# Reshaping a nanobody against a Longispora fulva protein

The target is a putative secreted protein from Longispora fulva, possibly just one domain of it, and the binder is a nanobody. Every structure and verdict here comes from computation, with no affinity measured.

Target sequence: MAVSPEQTVEVVLPERGGTGYRWELEPLPAGVKLVSDRVEPGALPGAPGHRVFTLCASLTADSHVRARLRRSWEPVELTADRFSIRLVR

Starting nanobody: EVQLQASGGGLVQAGGSLRLSCAASGRGSKYSDTAWFRQAPGKEREFVTAINGNGRITSYTDSVKGRFTISRDNAKNTVYLEMNSLKPEDTAVYYCATHPGLLSRLAFASSFFEYWGQGTQVTVSS

Predicted complex (target, then binder):
Amino acid sequence: MAVSPEQTVEVVLPERGGTGYRWELEPLPAGVKLVSDRVEPGALPGAPGHRVFTLCASLTADSHVRARLRRSWEPVELTADRFSIRLVR
Amino acid sequence: EVQLQASGGGLVQAGGSLRLSCAASGRGSKYSDTAWFRQAPGKEREFVTAINGNGRITSYTDSVKGRFTISRDNAKNTVYLEMNSLKPEDTAVYYCATHPGLLSRLAFASSFFEYWGQGTQVTVSS
């Protein structure tokens, strides 16, 4: 099975500081690696910031990357939001 | 300078379907990462879906997953949003937005999008 050339994507998710809610990646599919996980400030004072996941993907099949917005000290059932992207080989 | 024209909105009954179009023109408009946002009265504008420039990466907010499909026709420089199984809570003004960039950057915060279309109203009656 041929592997796609490696490609990089940044996933940018809104995240308000001070709430305790953070975007977390669910386990990554084969061929996808997390390169960096950083927070960027909002464009204007008081605007919400963003979590940025930089992923590197070399796929053998179509894949999904999933994230969830939760507080790490609360049960996963209290996830406030979910996000997914589909990566096509 | 990029210009976006959103169209295809209308009034439909719950369970119905609509297809929105976002036609892009101008310098730097080709192969841009494109997203749809929506805004219901009294609510903040929220992310709906996005597609990257070559169409290989897509993303959907959870409430529309399985019902909405984003696609693009780069020969026509147009992004489409196929909306099926529409619900009254999908009622909103839908906006398309683009971000021309060198690196594929799939964002669902409105502040990252440089260019915006006029909205197209989608109304779903019960």

Numbering runs sequentially along each chain, not by an antibody scheme.

The nanobody pairs with target strands in two places. In CDR3, S104, L106 and F108 make backbone hydrogen bonds to target E10 and V12, while L106 and F108 cover target L13, F83 and I85. In CDR2, the backbones of R56 and T58 pair with target V88 and R86, and I57 rests on target V9, I85 and L87.

Each mutant is made from, and compared with, the best design so far, called the reference.

## 1. What does L106G/F108Y do?

Binder L106 packs against target I85, and binder F108 against target L13 and F83.

Prediction: The pair is predicted to diminish binding, and no reliable pose emerges. Glycine may cost both hydrophobic surface and backbone stiffness, but the two changes cannot be separated here.

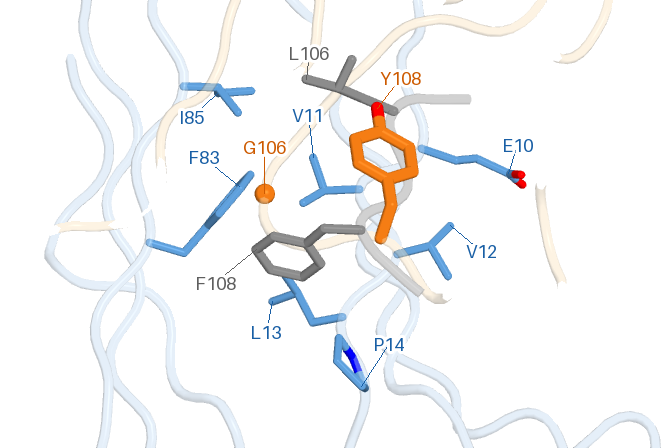
L106G/F108Y is overlaid on the reference pose near target L13, F83 and I85, with old side chains gray, new ones orange and target residues blue. Each close-up shows one of several predicted models, with close polar atoms joined by dashes; the description keeps to bonds found in a majority of the models.

## 2. How does R56W/T58F fare?

Both CDR2 residues meet the target through their backbones, at V88 and R86 respectively.

Prediction: Modelled binding stays about level, so the reference stands. W56 touches target Q7, V9, A57, L59 and L87, and F58 touches target I85 and L87. Both backbone bonds and some of binder I57's packing disappear, so gains and losses may cancel.

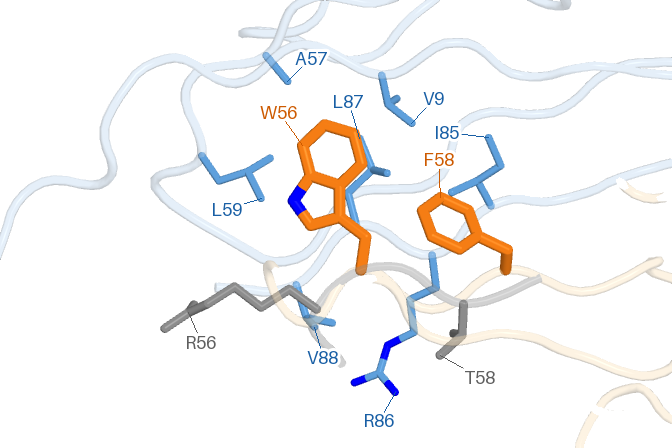
R56W/T58F is shown with target V9, A57, L59 and I85 through V88.

## 3. What happens with R105T?

Binder R105 lies against target E10 and V12, forming salt bridges with E10 and E40 near the target's positive R38.

Prediction: Little changes in predicted binding, and R105 stays. Threonine keeps only the packing against target E10. Relief from repulsion by R38 may offset the lost salt bridges.

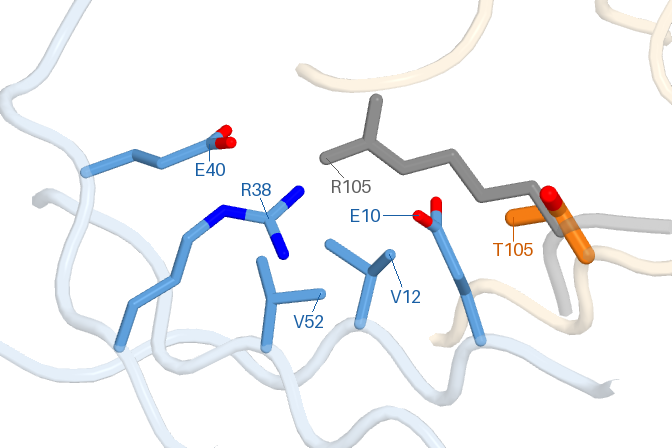
R105T appears beside target E10, V12, R38 and E40.

## 4. What is the effect of S104K?

Binder S104 shares a backbone hydrogen bond with target E10.

Prediction: Lysine is predicted to diminish binding. The mutant cannot be placed with confidence, perhaps because a long side chain is awkward where the backbones come so close.

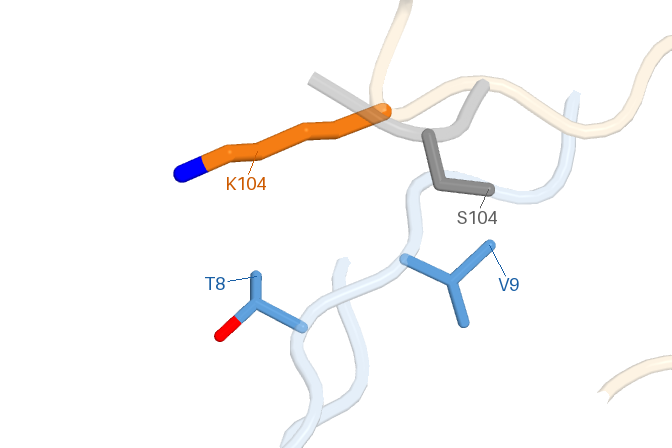
S104K is drawn next to target T8 and V9.

## 5. How does R56D/A107W compare?

Binder R56 pairs with the backbone of target V88, and binder A107 sits against target V12.

Prediction: Together they are predicted to diminish binding sharply, leaving no dependable pose. Tryptophan may crowd the paired strands, although the charge reversal at 56 could also contribute.

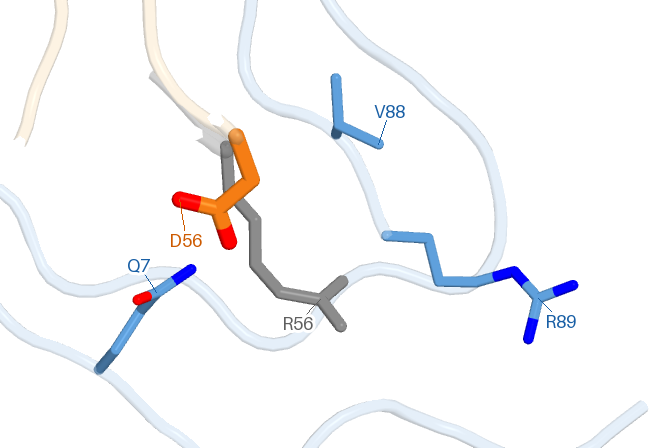
R56D is overlaid on the reference pose near target Q7, V88 and R89.

## 6. What does L106K do?

Binder L106 combines backbone bonds to target E10 and V12 with packing against target I85.

Prediction: This change is predicted to diminish binding. The pose is uncertain, but lysine probably pays a price for bringing a charge onto a nonpolar surface.

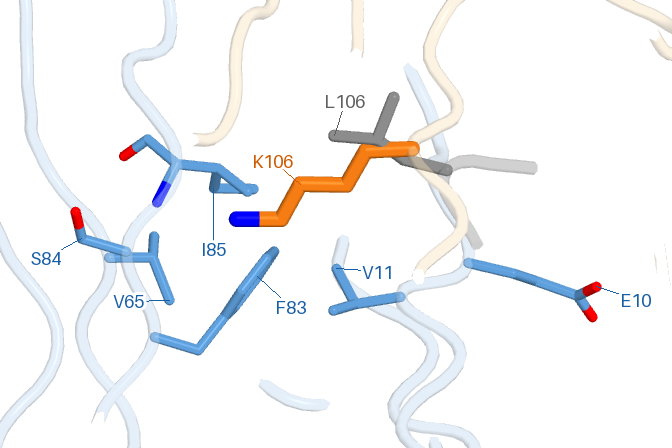
L106K is overlaid on the reference pose among target V11, V65, F83 and I85.

## 7. What comes of R56P/L106Y?

Binder R56 bonds to target V88, while binder L106 bonds to target E10 and V12 and touches I85.

Prediction: Binding is predicted to diminish, with no trustworthy pose. Proline lacks the backbone NH used in strand pairing, and tyrosine may be too large at 106. Either could be responsible.

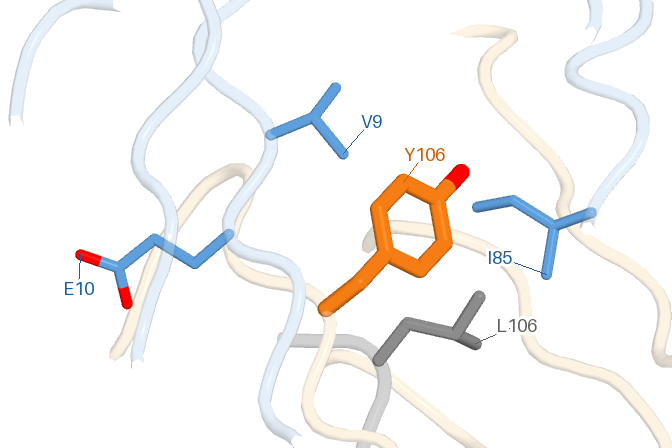
L106Y is shown with target V9, E10 and I85.

## 8. How does S111D fare?

Binder S111, further along CDR3, only grazes target H50.

Prediction: Aspartate is predicted to boost binding, and this mutant becomes the reference. D111 hydrogen-bonds to target H50 and the backbone of A43, and nestles against target A43, L44 and A47. Its carboxylate seems to reach partners that serine misses, outweighing a lost bond between binder K65 and target S84.

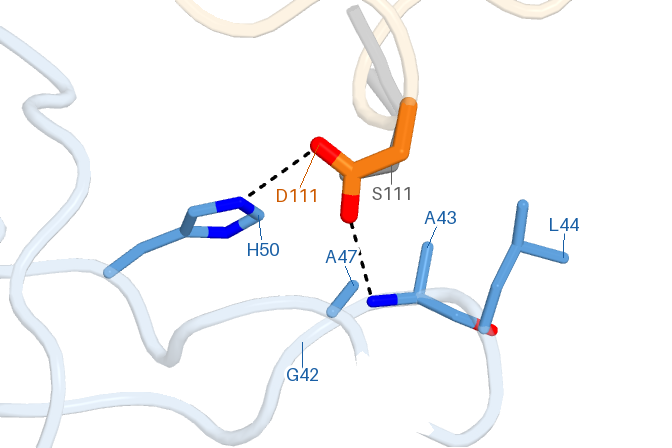
S111D appears with target A43, L44, A47 and H50.

## 9. What happens with F112L?

In the new reference, binder F112 leans on target V12.

Prediction: Computed binding is essentially unchanged, and the change is not kept. Leucine touches target V12 and H50, while binder A107 loses its V12 contact. The aromatic ring appears dispensable.

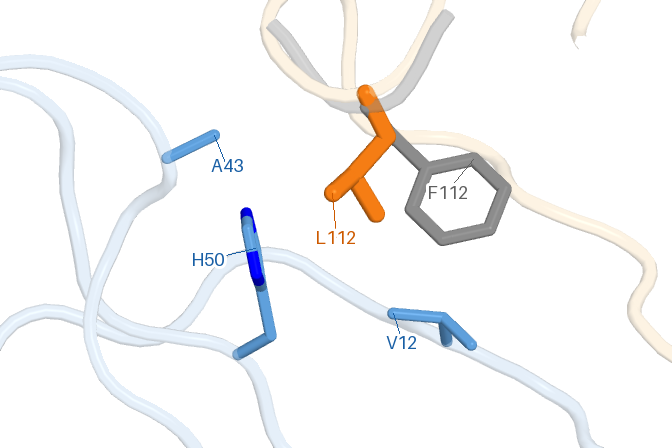
F112L is drawn beside target V12, A43 and H50.

## 10. What is the effect of L106D?

Binder L106 still rests on target I85, its backbone paired with target E10 and V12.

Prediction: Aspartate is predicted to diminish binding greatly, and the model finds no convincing pose. Taken with L106K, this suggests that the hydrophobic surroundings reject a charge of either sign.

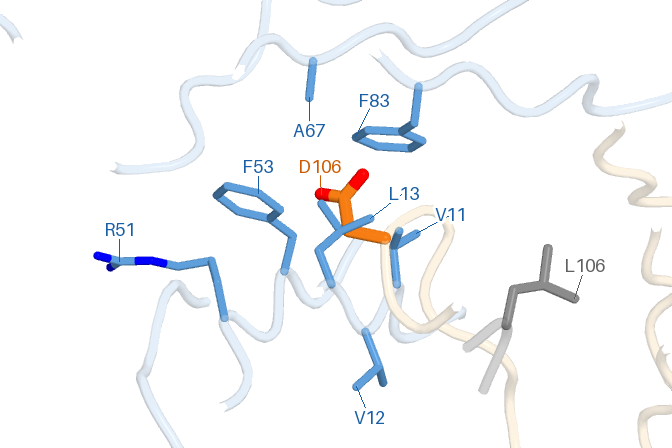
L106D is overlaid on the reference pose among target V11, L13, F53 and F83.

## 11. How does R56G/F108D compare?

Binder R56 bonds to and touches target V88. Binder F108 bonds to target V12 and covers L13 and F83.

Prediction: A steep fall in binding is predicted, without a reliable pose. Trading a ring for a carboxylate on nonpolar surface is a plausible cause, though glycine may also loosen CDR2.

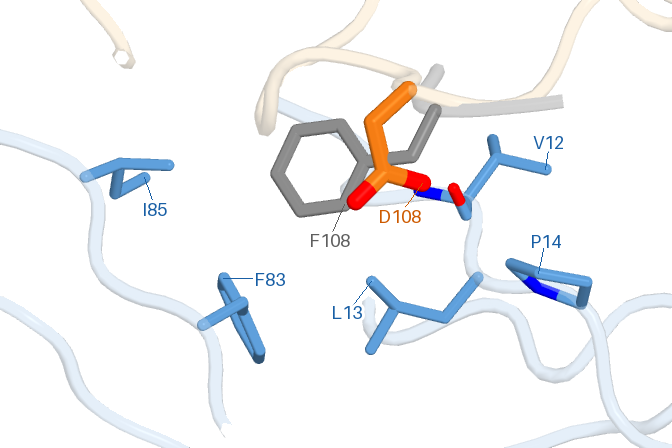
F108D is overlaid on the reference pose near target L13, P14 and F83.

## 12. What does S104L/A107H do?

These small binder residues line one target strand, S104 bonding to its E10 and A107 touching its V12.

Prediction: The pair is predicted to diminish binding severely. No pose is firm enough to read contacts from, but added bulk at either position could hold the backbones apart.

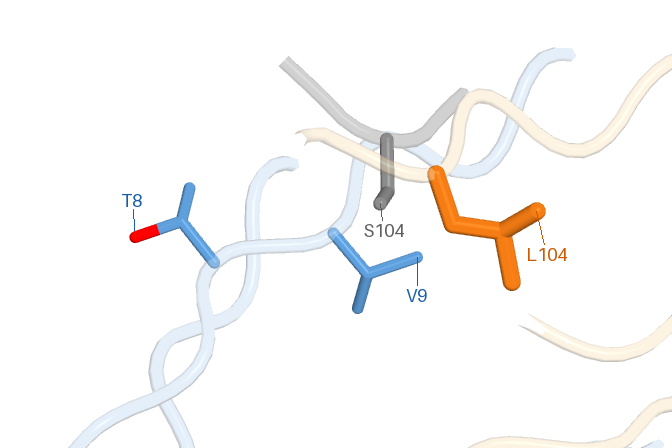
S104L is shown beside target T8 and V9.

## 13. What comes of L106K/F108T?

Between them, binder L106 and F108 cover target I85, L13 and F83.

Prediction: Modelled binding drops heavily, and the placement is unresolved. Lysine is already unfavorable alone in the starting design, and the short threonine probably gives up further hydrophobic contact.

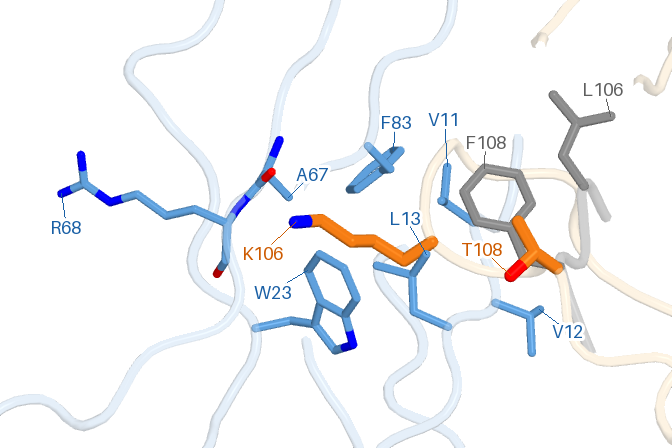
L106K/F108T is overlaid on the reference pose near target V11, L13, W23 and F83.

## 14. How does L103H fare?

Binder L103 lies against target T8 and E10.

Prediction: Binding is predicted to hold roughly steady, so the reference stays. Histidine makes no lasting target contact, while binder K65 regains its bond to target S84. Leucine's packing here apparently adds little.

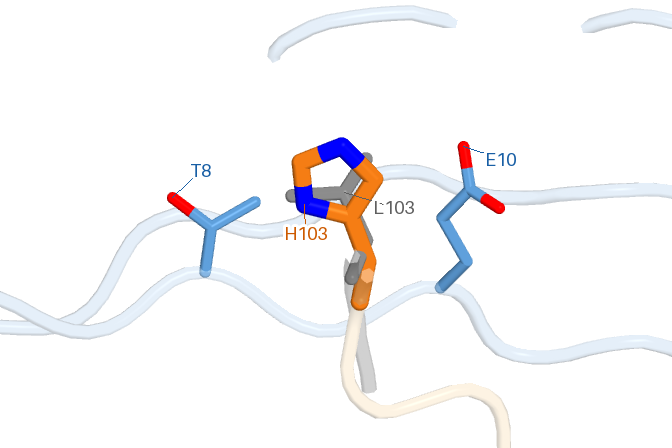
L103H appears with target T8 and E10.

## 15. What happens with T58Y/D111E?

Binder T58 pairs with target R86, and binder D111 engages target A43, L44, A47 and H50.

Prediction: These changes are predicted to diminish binding. Y58 keeps the backbone bond and adds packing against target R86 and V88, but E111 retains only the H50 bond. Binder I57 and S59 also lose contacts with target I85 and S84 respectively. The longer acid may fit less well, or tyrosine may disturb CDR2.

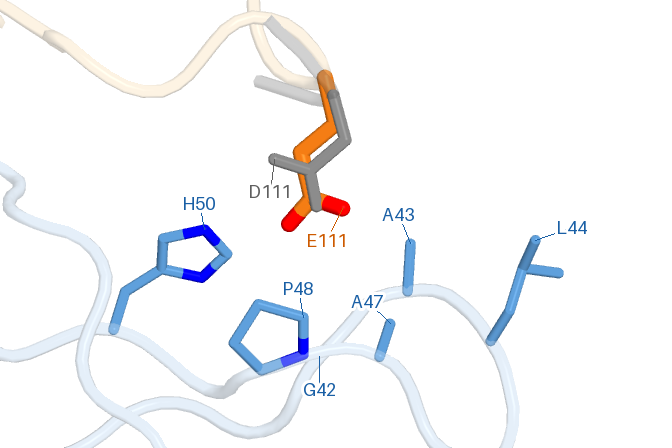
D111E is drawn with target A43, L44, A47 and H50.

## 16. What is the effect of P100E/F108Y?

Binder P100 has no stable target contact. Binder F108 bonds to target V12 and touches L13 and F83.

Prediction: The combination is predicted to boost binding, and both changes join S111D in the reference. Y108 keeps the old contacts, adds target P14, W23 and D81, and hydrogen-bonds to D81. E100 makes no steady contact, and D111 lets go of target A43.

Tyrosine's hydroxyl is an appealing explanation, and would point to L106G as the problem in the first mutant. However, E100 could affect the loop's shape, and neither change is tested alone.

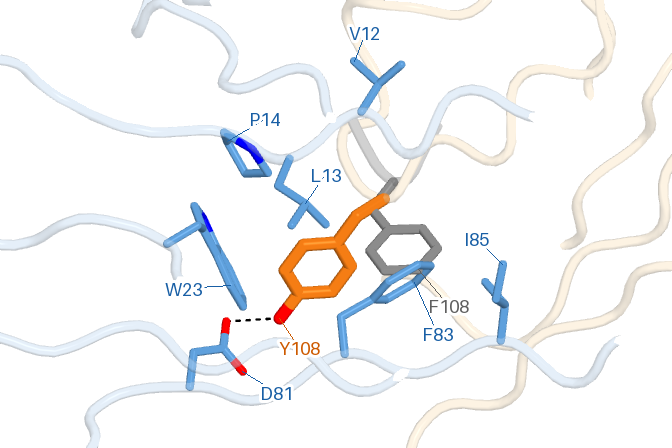
F108Y is shown among target L13, P14, W23, D81 and F83.

## 17. How does L103G/A107H compare?

Binder L103 now only brushes target T8 and E10, as binder A107 does target V12.

Prediction: Binding is predicted to diminish markedly, with no credible pose. Every mutant that enlarges A107 has fared badly, suggesting limited room, but each carries a second change. Here glycine might also slacken the loop.

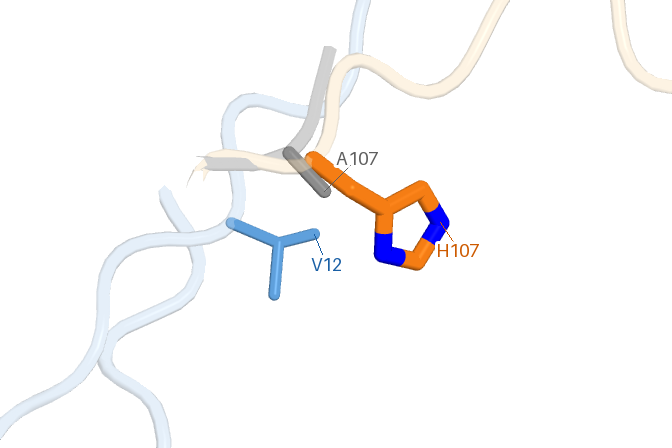
A107H appears next to target V12.

## 18. What does S104L do alone?

Binder S104 touches target V9 and bonds to the backbone of target E10.

Prediction: Leucine is predicted to diminish binding strongly. It keeps both contacts and adds target T8, but binder A109 loses target P14, and binder D111 loses its bond to target H50. The bulk may shift the loop, although the contacts hardly explain so large a drop.

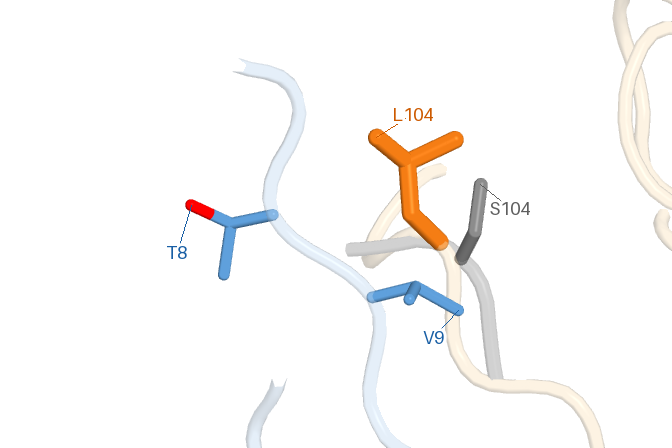
S104L is drawn against target T8 and V9.

## 19. What comes of A109G/F112G?

Binder A109 rests on target P14, and binder F112 on target V12.

Prediction: The two glycines are predicted to boost binding substantially, and both are kept. G109 just skims target V12 and P14, G112 has no persistent contact, and binder L106 loses its packing against target I85. These contacts do not explain the gain. Extra backbone freedom might let CDR3 settle with less strain.

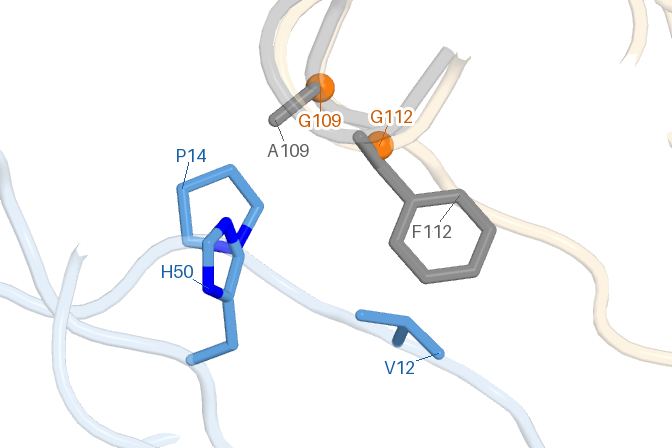
A109G/F112G is shown with target V12, P14 and H50.

## What does this target want from a binder?

The best design overall carries P100E/F108Y/A109G/S111D/F112G. Its modelled interface is confident, and its predicted binding is far better than the starting nanobody's.

Final nanobody: EVQLQASGGGLVQAGGSLRLSCAASGRGSKYSDTAWFRQAPGKEREFVTAINGNGRITSYTDSVKGRFTISRDNAKNTVYLEMNSLKPEDTAVYYCATHEGLLSRLAYGSDGFEYWGQGTQVTVSS

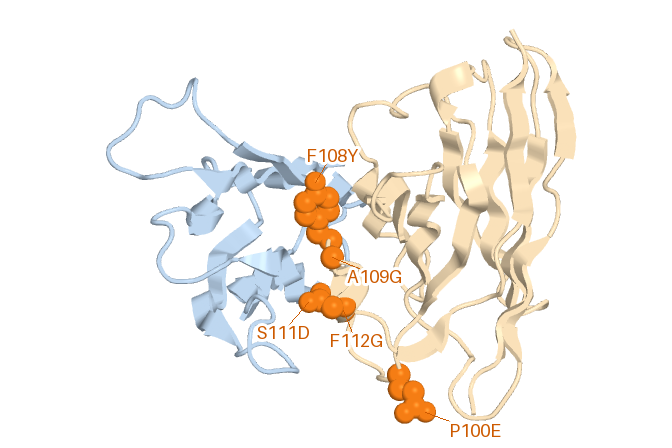
The whole final complex shows the target in pale blue and the binder in pale orange, with side chains that differ from the start as orange spheres.

The predictions favor backbone pairing in two places: binder 104, 106 and 108 with target E10 and V12, and binder 56 and 58 with target V88 and R86. Hydrophobic side chains support that pairing, with I57 on target V9, I85 and L87, and L106 on target V9. At 108 they favor an aromatic ring over target L13 and F83, and tyrosine, introduced alongside E100, also reaches target D81.

Nearby, the predictions prefer a small serine at 104, aspartate at 111 facing target H50, and glycines at 109 and 112, tested only as a pair. Binder 103 and 105 each tolerate a polar replacement.

The changes to avoid are a charge at 106 and a large side chain at 104. Enlarging A107 or removing the ring at 108 also looks unfavorable, though that evidence comes only from double mutants.